Target, a phage tail assembly chaperone-like domain-containing protein from an unclassified Chelatococcus: MKRFVHYDPATLRIIQDNVGLDLVERPGLATAELPGNTPLGITDETHRIDPETLTVLPRPEAFTWGQALTVEAVRILRNGELIVTDAFMVPDRPISSELRDAWATYRQALRDLPDAGDAAAMVAAWPIRPDGIDAVIHLRTD

Starting design, a 65-residue minibinder: GIKPYYNAPVHGDYADVIVQDEDDPDKRIELRLPKPKAIELMDKILNADDLTFEEAEEIIEEVLQ

Co-folded model of the target and the binder:
């Protein structure tokens, strides 16, 4: 078994947390292997990539993502959020038409984020999910 | 044996869990679960030795009730 993350090589932000039989590469992202006993649920709030060794380390309390955020990193986050929310758009999912419309509106706002401009503008324009969760709360500057 | 996969964007509430029979391509389960549930499932699968696909199905049923 292989324990690993994918990260954005430009920002060193961790994008995906993985376990699998073999390492799986993701186009546009770099891969960092972890000790096999590392608990699942690593996030970019809890861990970072060491710029010197390219290994996974606990995130220091003073580190903020806003200092190194790129448009490419935000686009990758946006694409991940579209993938996660695909399940709400399936025709046979038993949700109200109002909730489905709210998710469709959220997803359209995600598609429009690149129109906002740079990475900071895209994060500022990022909508709140219909379930009340702020997917980018850790990236917002006040 | 089986080939388990866990894949989750670090942002968002859901993870994908895939359980594939090592030899039979028709024996495959794909789940999209809330992260706490997906992690519970993967912890059980990864702590077990040499699961059959049918044994993994039993673990999935137990976790998902």
């Amino acid at each position: 078994m292989k324990r690993f993350v994918h990260y954005d090589p430009a920002t060193l932000r961790i994008i995906q947390d993985n376990v699998g039989l073999d390492l799986v590469e993701r186009p546009g992202l770099a891969t960092a292997e972890l000790p096999g006993n590392t608990p699942l649920g690593i996030t970019d709030e809890t861990h970072r990539i060491d710029p010197e060794t390219l290994t996974v380390l606990p995130r220091p309390e003073a580190f903020t993502w806003g200092q190194a955020l790129t448009v490419e990193a935000v686009r990758i986050l946006r694409n991940g959020e579209l993938i996660v929310t695909d399940a709400f758009m399936v025709p046979d999912r038993p949700i109200s038409s109002e909730l489905r419309d709210a998710w469709a509106t959220y997803r359209q706002a995600l598609r429009d984020l690149p129109d906002a401009g740079d990475a900071a503008a895209m994060v500022a324009a990022w909508p709140i999910r219909p379930d009340g969760i702020d997917a980018v709360i850790h990236l917002r500057t006040d | 044996g089986i080939k388990p996969y866990y894949n989750a964007p670090v942002h968002g509430d859901y993870a994908d869990v895939i359980v594939q029979d090592e030899d039979d391509p028709d024996k495959r389960i794909e789940l999209r679960l809330p992260k706490p549930k997906a992690i519970e499932l993967m912890d059980k699968i990864l702590n077990a030795d040499d699961l059959t696909f049918e044994e993994a199905e039993e673990i999935i049923e137990e976790v998902l009730q």

The site comprised the target's strand residues Ile15 to Gly20, together with loop residues Met1, Ile14, Leu21 and Leu40 to Asp44. The binder laid its first strand alongside, with backbone hydrogen bonds from its Tyr6, Ala8 and Val10 to the target's Val19, Asp17 and Ile15, respectively. Ile39 and Met42 on the binder's helix covered target Leu40.

All structures and effects on binding here came from computation, not experiment. Each trial mutated the best design so far, called the parent sequence.

The first trial was Pro4Val/Gln20Glu, and its predicted outcome was a gain over the starting design. Pro4, in the binder's first strand, had only grazed the target, whereas valine rested against target Met1. Position 20, in the second strand, made no lasting contact as either residue. Binder Met42 also picked up target Val19, while binder Leu46 lost it and Asn7 lost its hydrogen bond to target Gln16. Valine suits strands and hydrophobic neighbors, which may have helped, but neither mutation was tested alone. Both were carried forward.

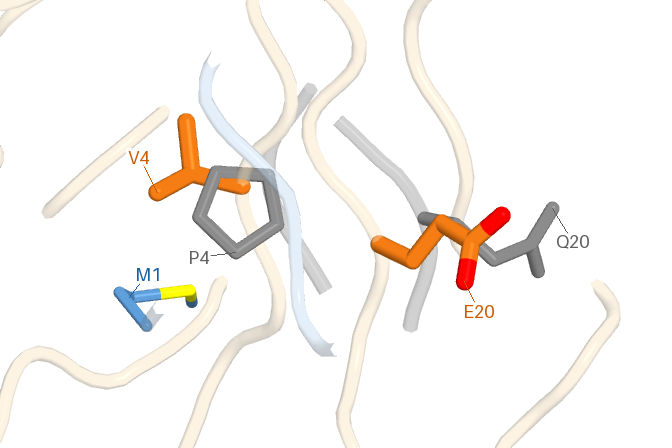
Pro4Val/Gln20Glu near target Met1, with old side chains in gray, new ones in orange and target residues in blue. In every panel, a dashed line is a polar contact in that particular model; the description keeps to bonds found in a majority of the models.

Ala8Tyr was predicted to bind far more weakly than the parent sequence. Ala8 had paired through its backbone with target Asp17, and the mutant could not be placed reliably on the target. An aromatic ring may need more room than this part of the strand pairing offers.

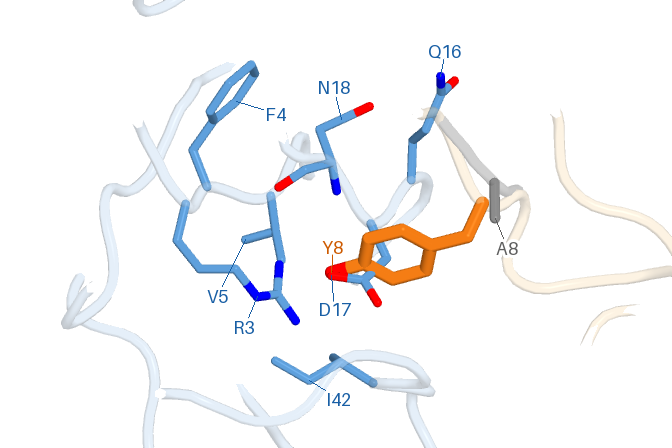
Ala8Tyr overlaid on the parent pose, near target Gln16, Asp17, Asn18 and Ile42.

Tyr6Ile/Pro9Tyr looked like a large step backward in the modelling. Tyr6 had lain against the target's Asp17, Val19 and Leu40, while Pro9 only brushed Ile15 and Gln16. No dependable complex emerged, and the damage could not be assigned to either mutation.

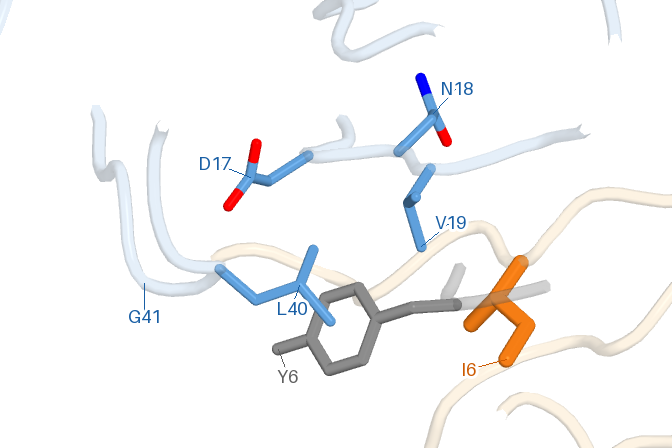
Tyr6Ile beside target Asp17, Asn18, Val19 and Leu40.

Relative to the parent sequence, His11Lys strengthened the predicted association and was kept. In the parent, this loop histidine had hydrogen-bonded to target Arg13 and Asp44. Lysine gave up those bonds and put a positive charge near Arg13, and binder Val10 lost touch with target Gln16. These contacts did not explain the gain.

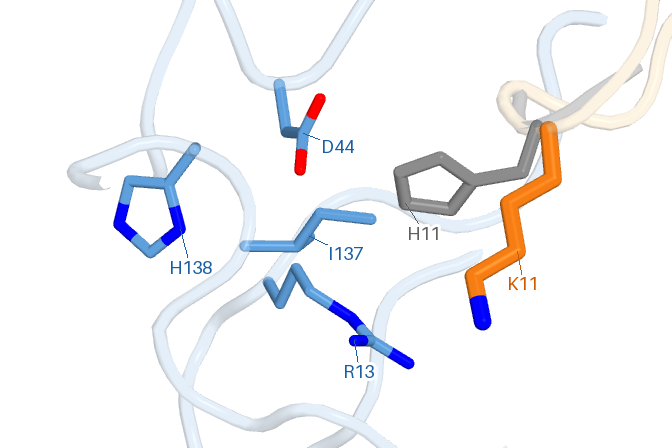
His11Lys near target Arg13 and Asp44.

For Val10Tyr, the computed outcome was a heavy loss. Val10, in the binder's loop, had nestled among target Ile14, Ile15 and Thr43, and with tyrosine there the binding mode became uncertain. The ring was probably too bulky for that space.

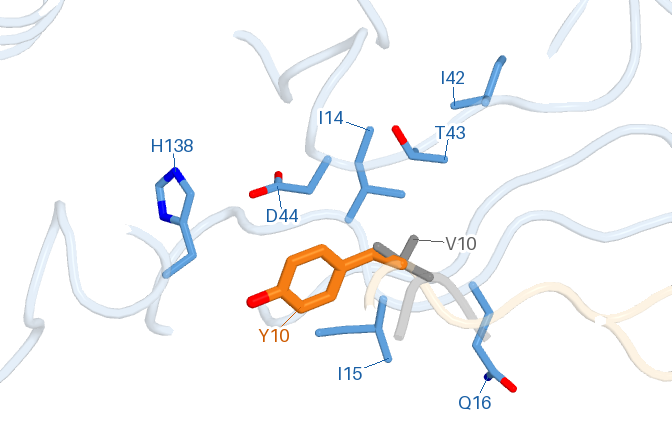
Val10Tyr among target Ile14, Ile15, Thr43 and Asp44.

Val10Ser was expected to bind more strongly than the parent sequence, and it became the new parent. Serine preserved valine's backbone bond to target Ile15 and its contact with Ile15 and Thr43, and added hydrogen bonds to the backbone of target Ile14 and Asp44. What had looked like a hydrophobic recess apparently held polar backbone groups that a small hydroxyl side chain could satisfy.

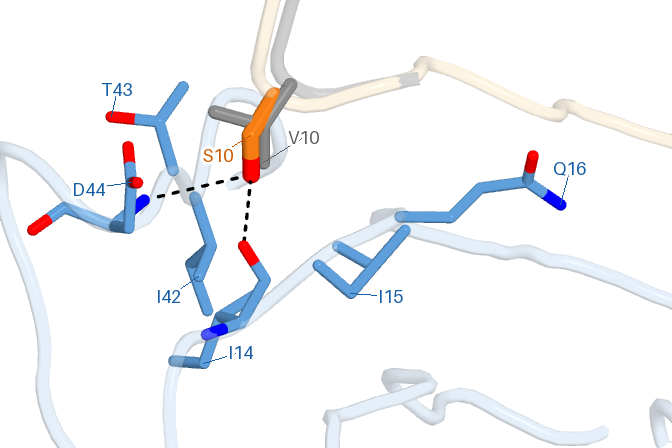
Val10Ser among target Ile14, Ile15, Thr43 and Asp44.

Tyr6Leu looked like a major setback for predicted binding. The parent's tyrosine spanned target Asp17, Asn18, Val19 and Leu40, and the leucine mutant found no convincing placement. Hydrophobicity alone seemed insufficient, perhaps because a branched side chain cannot reproduce a broad, flat ring.

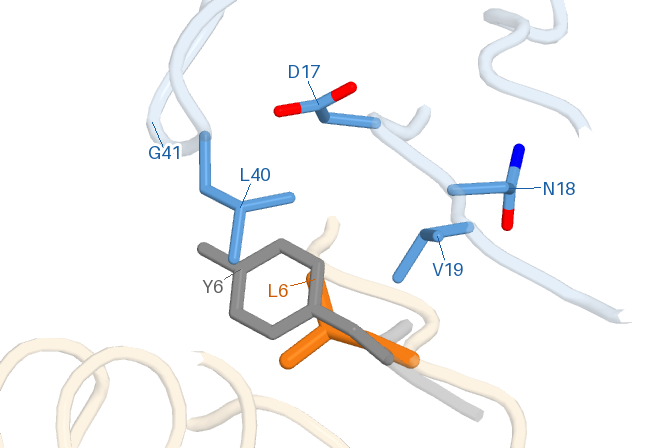
Tyr6Leu beside target Asp17, Asn18, Val19 and Leu40.

Pro9Leu weakened the modelled association. Leucine leaned on target Gln16, which proline had only skimmed, so the added contact brought no net benefit. Proline's rigidity may have mattered more, holding the end of the binder's strand in shape.

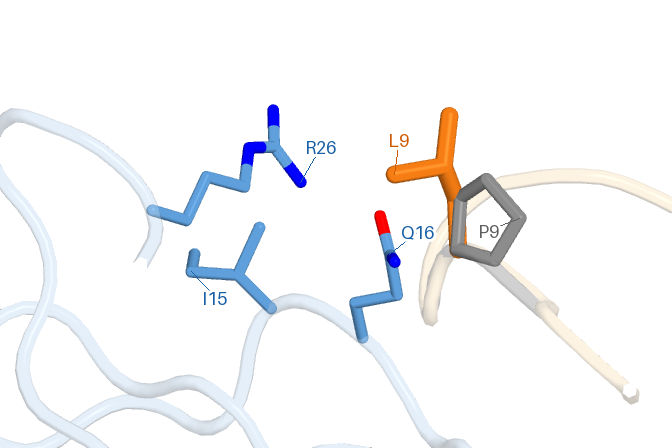
Pro9Leu near target Ile15 and Gln16.

The predicted result for Tyr6Phe was a loss. Phenylalanine touched the same target residues as tyrosine and retained the backbone bond to Val19, so the contacts did not account for the difference. The ring appeared sufficient to hold the pose, with the hydroxyl contributing something further, although no hydrogen bond from it was identified.

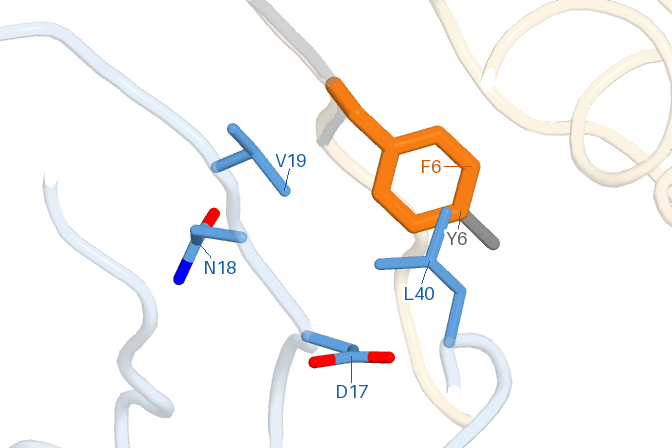
Tyr6Phe beside target Asp17, Asn18, Val19 and Leu40, with the parent overlaid on the new pose.

Pro9Ser was computed to bind more weakly than the parent sequence. Like proline, serine made only glancing contact with target Ile15 and Gln16. Since a larger hydrophobic residue and a small polar one had both lost ground, proline's constraint on the backbone was the likelier asset.

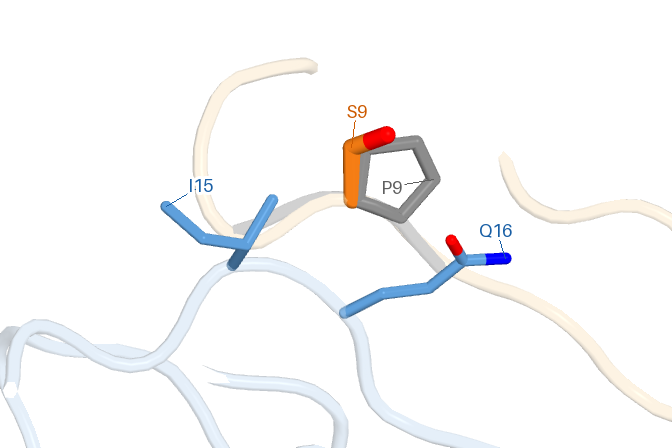
Pro9Ser near target Ile15 and Gln16.

Ala8Lys came out of the calculation as a big step backward. A positive charge might seem a good match for target Asp17, alanine's backbone partner, but the mutant had no trustworthy pose. As with tyrosine, size was a plausible cause.

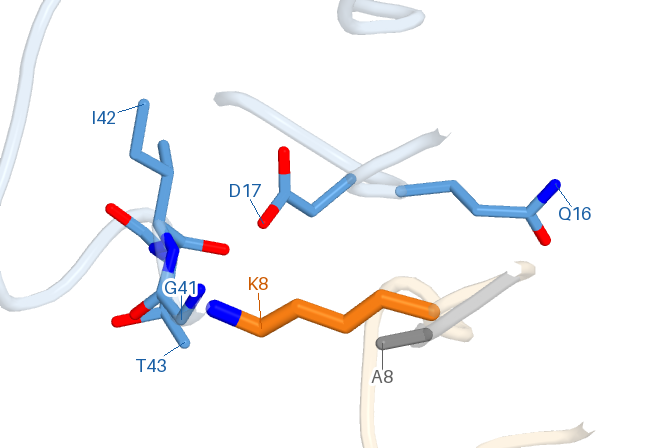
Ala8Lys overlaid on the parent pose, near target Gln16, Asp17, Ile42 and Thr43.

Asn7Ser/Ala8His greatly weakened the predicted association. The parent's Asn7 had hydrogen-bonded to target Asn18, next to the pairing of Ala8 with Asp17, and the mutant's position on the target was unresolved. Histidine fitted the pattern of larger residues faring badly at position 8, but the serine could also have contributed.

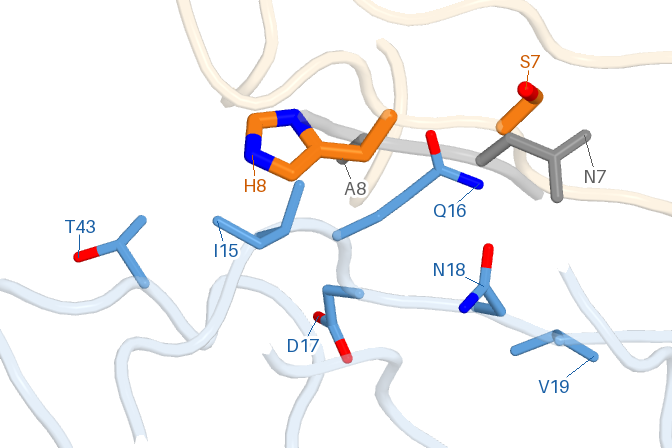
Asn7Ser/Ala8His overlaid on the parent pose, near target Gln16, Asp17 and Asn18.

For Ala8Glu/Ile39Lys, the modelled outcome was a severe loss. Glutamate kept the backbone bond to target Asp17 but brought a like charge close to it. Lysine still touched target Leu40, putting a charged residue where isoleucine had offered a hydrophobic match. Binder Asn7 gained a hydrogen bond and packing with target Gln16, while Tyr5, Tyr6 and Ser10 lost packing against target Leu21, Asp17 and Ile15, respectively. Either mutation, or both, could have been responsible.

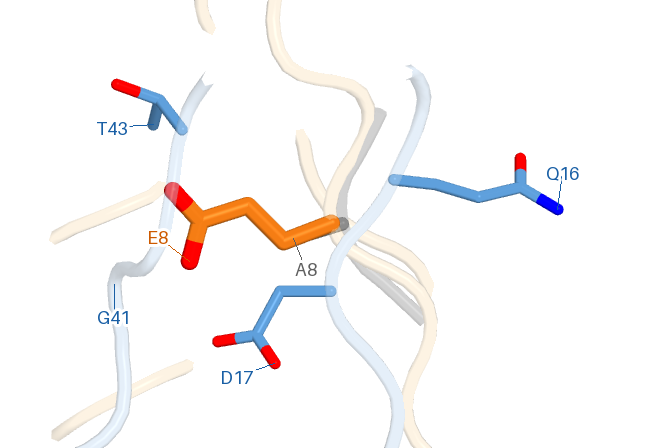
Ala8Glu near target Gln16, Asp17, Gly41 and Thr43.

Tyr6Gln was predicted to bind much more weakly than the parent sequence and yielded no reliable complex. A flexible amide presumably could not replace the ring's coverage of target Val19 and Leu40, so polarity without the ring was no substitute either.

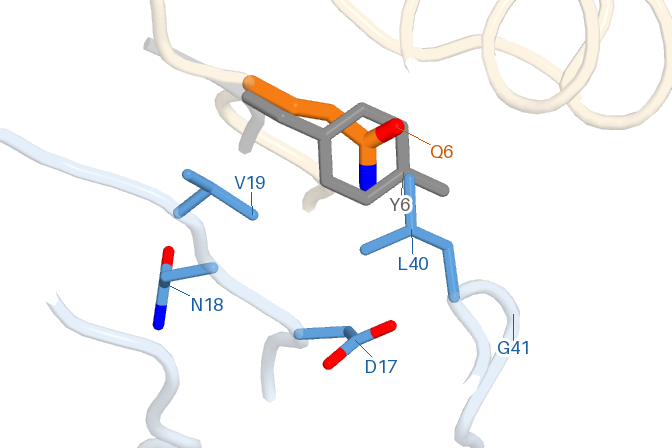
Tyr6Gln overlaid on the parent pose, near target Asp17, Asn18, Val19 and Leu40.

Tyr5Ala looked like a wash in the prediction, and the parent sequence was retained. Tyr5 had rested on target Gly20 and Leu21, whereas alanine only grazed Val19 and Gly20. Neighboring side chains on a strand point to opposite faces, and this tyrosine's packing seemed to contribute little compared with that of Tyr6.

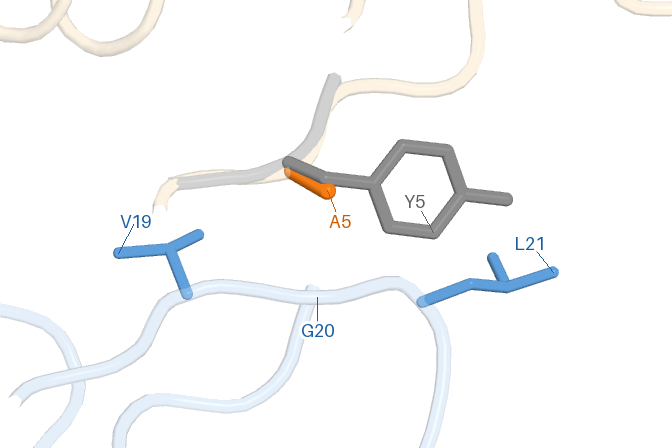
Tyr5Ala near target Val19, Gly20 and Leu21.

Relative to the parent sequence, Ile39Leu weakened the computed association. Leucine still reached target Leu40 from the helix, but binder Met42 lost its contact with target Val19. Moving the side chain's branch point may have disturbed the fit of this hydrophobic cluster.

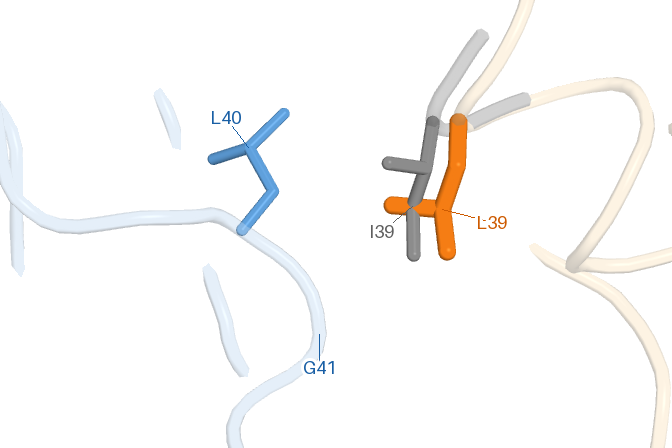
Ile39Leu near target Leu40 and Gly41.

The predicted outcome for Tyr6Arg was a large loss. Arginine could in principle pair with target Asp17, but no credible pose resulted. Its long, charged side chain probably suited target Val19 and Leu40 poorly, consistent with the other nonaromatic replacements.

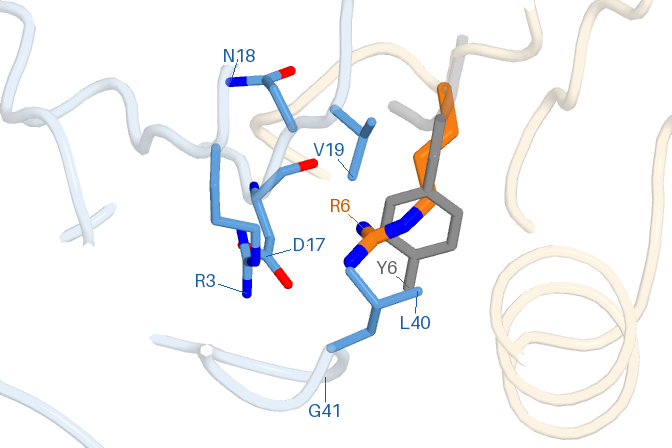
Tyr6Arg overlaid on the parent pose, near target Asp17, Asn18, Val19 and Leu40.

The best design overall carried Pro4Val/Val10Ser/His11Lys/Gln20Glu. It was predicted to bind far better than the starting design, with a confidently modelled interface.

Final sequence: GIKVYYNAPSKGDYADVIVEDEDDPDKRIELRLPKPKAIELMDKILNADDLTFEEAEEIIEEVLQ

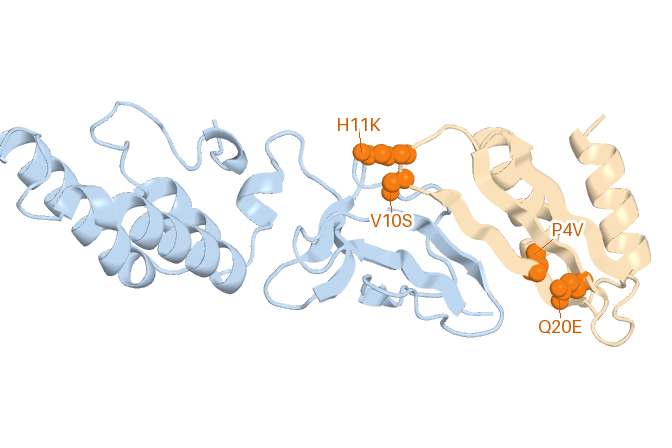
The final complex, with the target in pale blue, the binder in pale orange and side chains that differ from the start as orange spheres.

For this target, the predictions favored a binder strand paired with the target's Ile15, Asp17 and Val19 through the backbone at binder positions 10, 8 and 6. Position 6 called for an aromatic ring over target Val19 and Leu40, with tyrosine preferred to phenylalanine. Position 8 did best as alanine, and position 9 as proline despite its minimal contact. Position 10 favored a small hydrogen-bonding side chain, serine, that could reach the backbone of target Ile14 and Asp44. On the helix, isoleucine was preferred to leucine at position 39, where it joined Met42 against target Leu40.

Lysine at binder position 11 was favored for unclear reasons, and Val4 and Glu20 only as a pair. Asn7 bonded to target Asn18 but was never changed alone, while position 5 tolerated losing its ring. The predictions argued most strongly against nonaromatic residues at position 6, large or charged ones at position 8, and a bulky ring at position 10.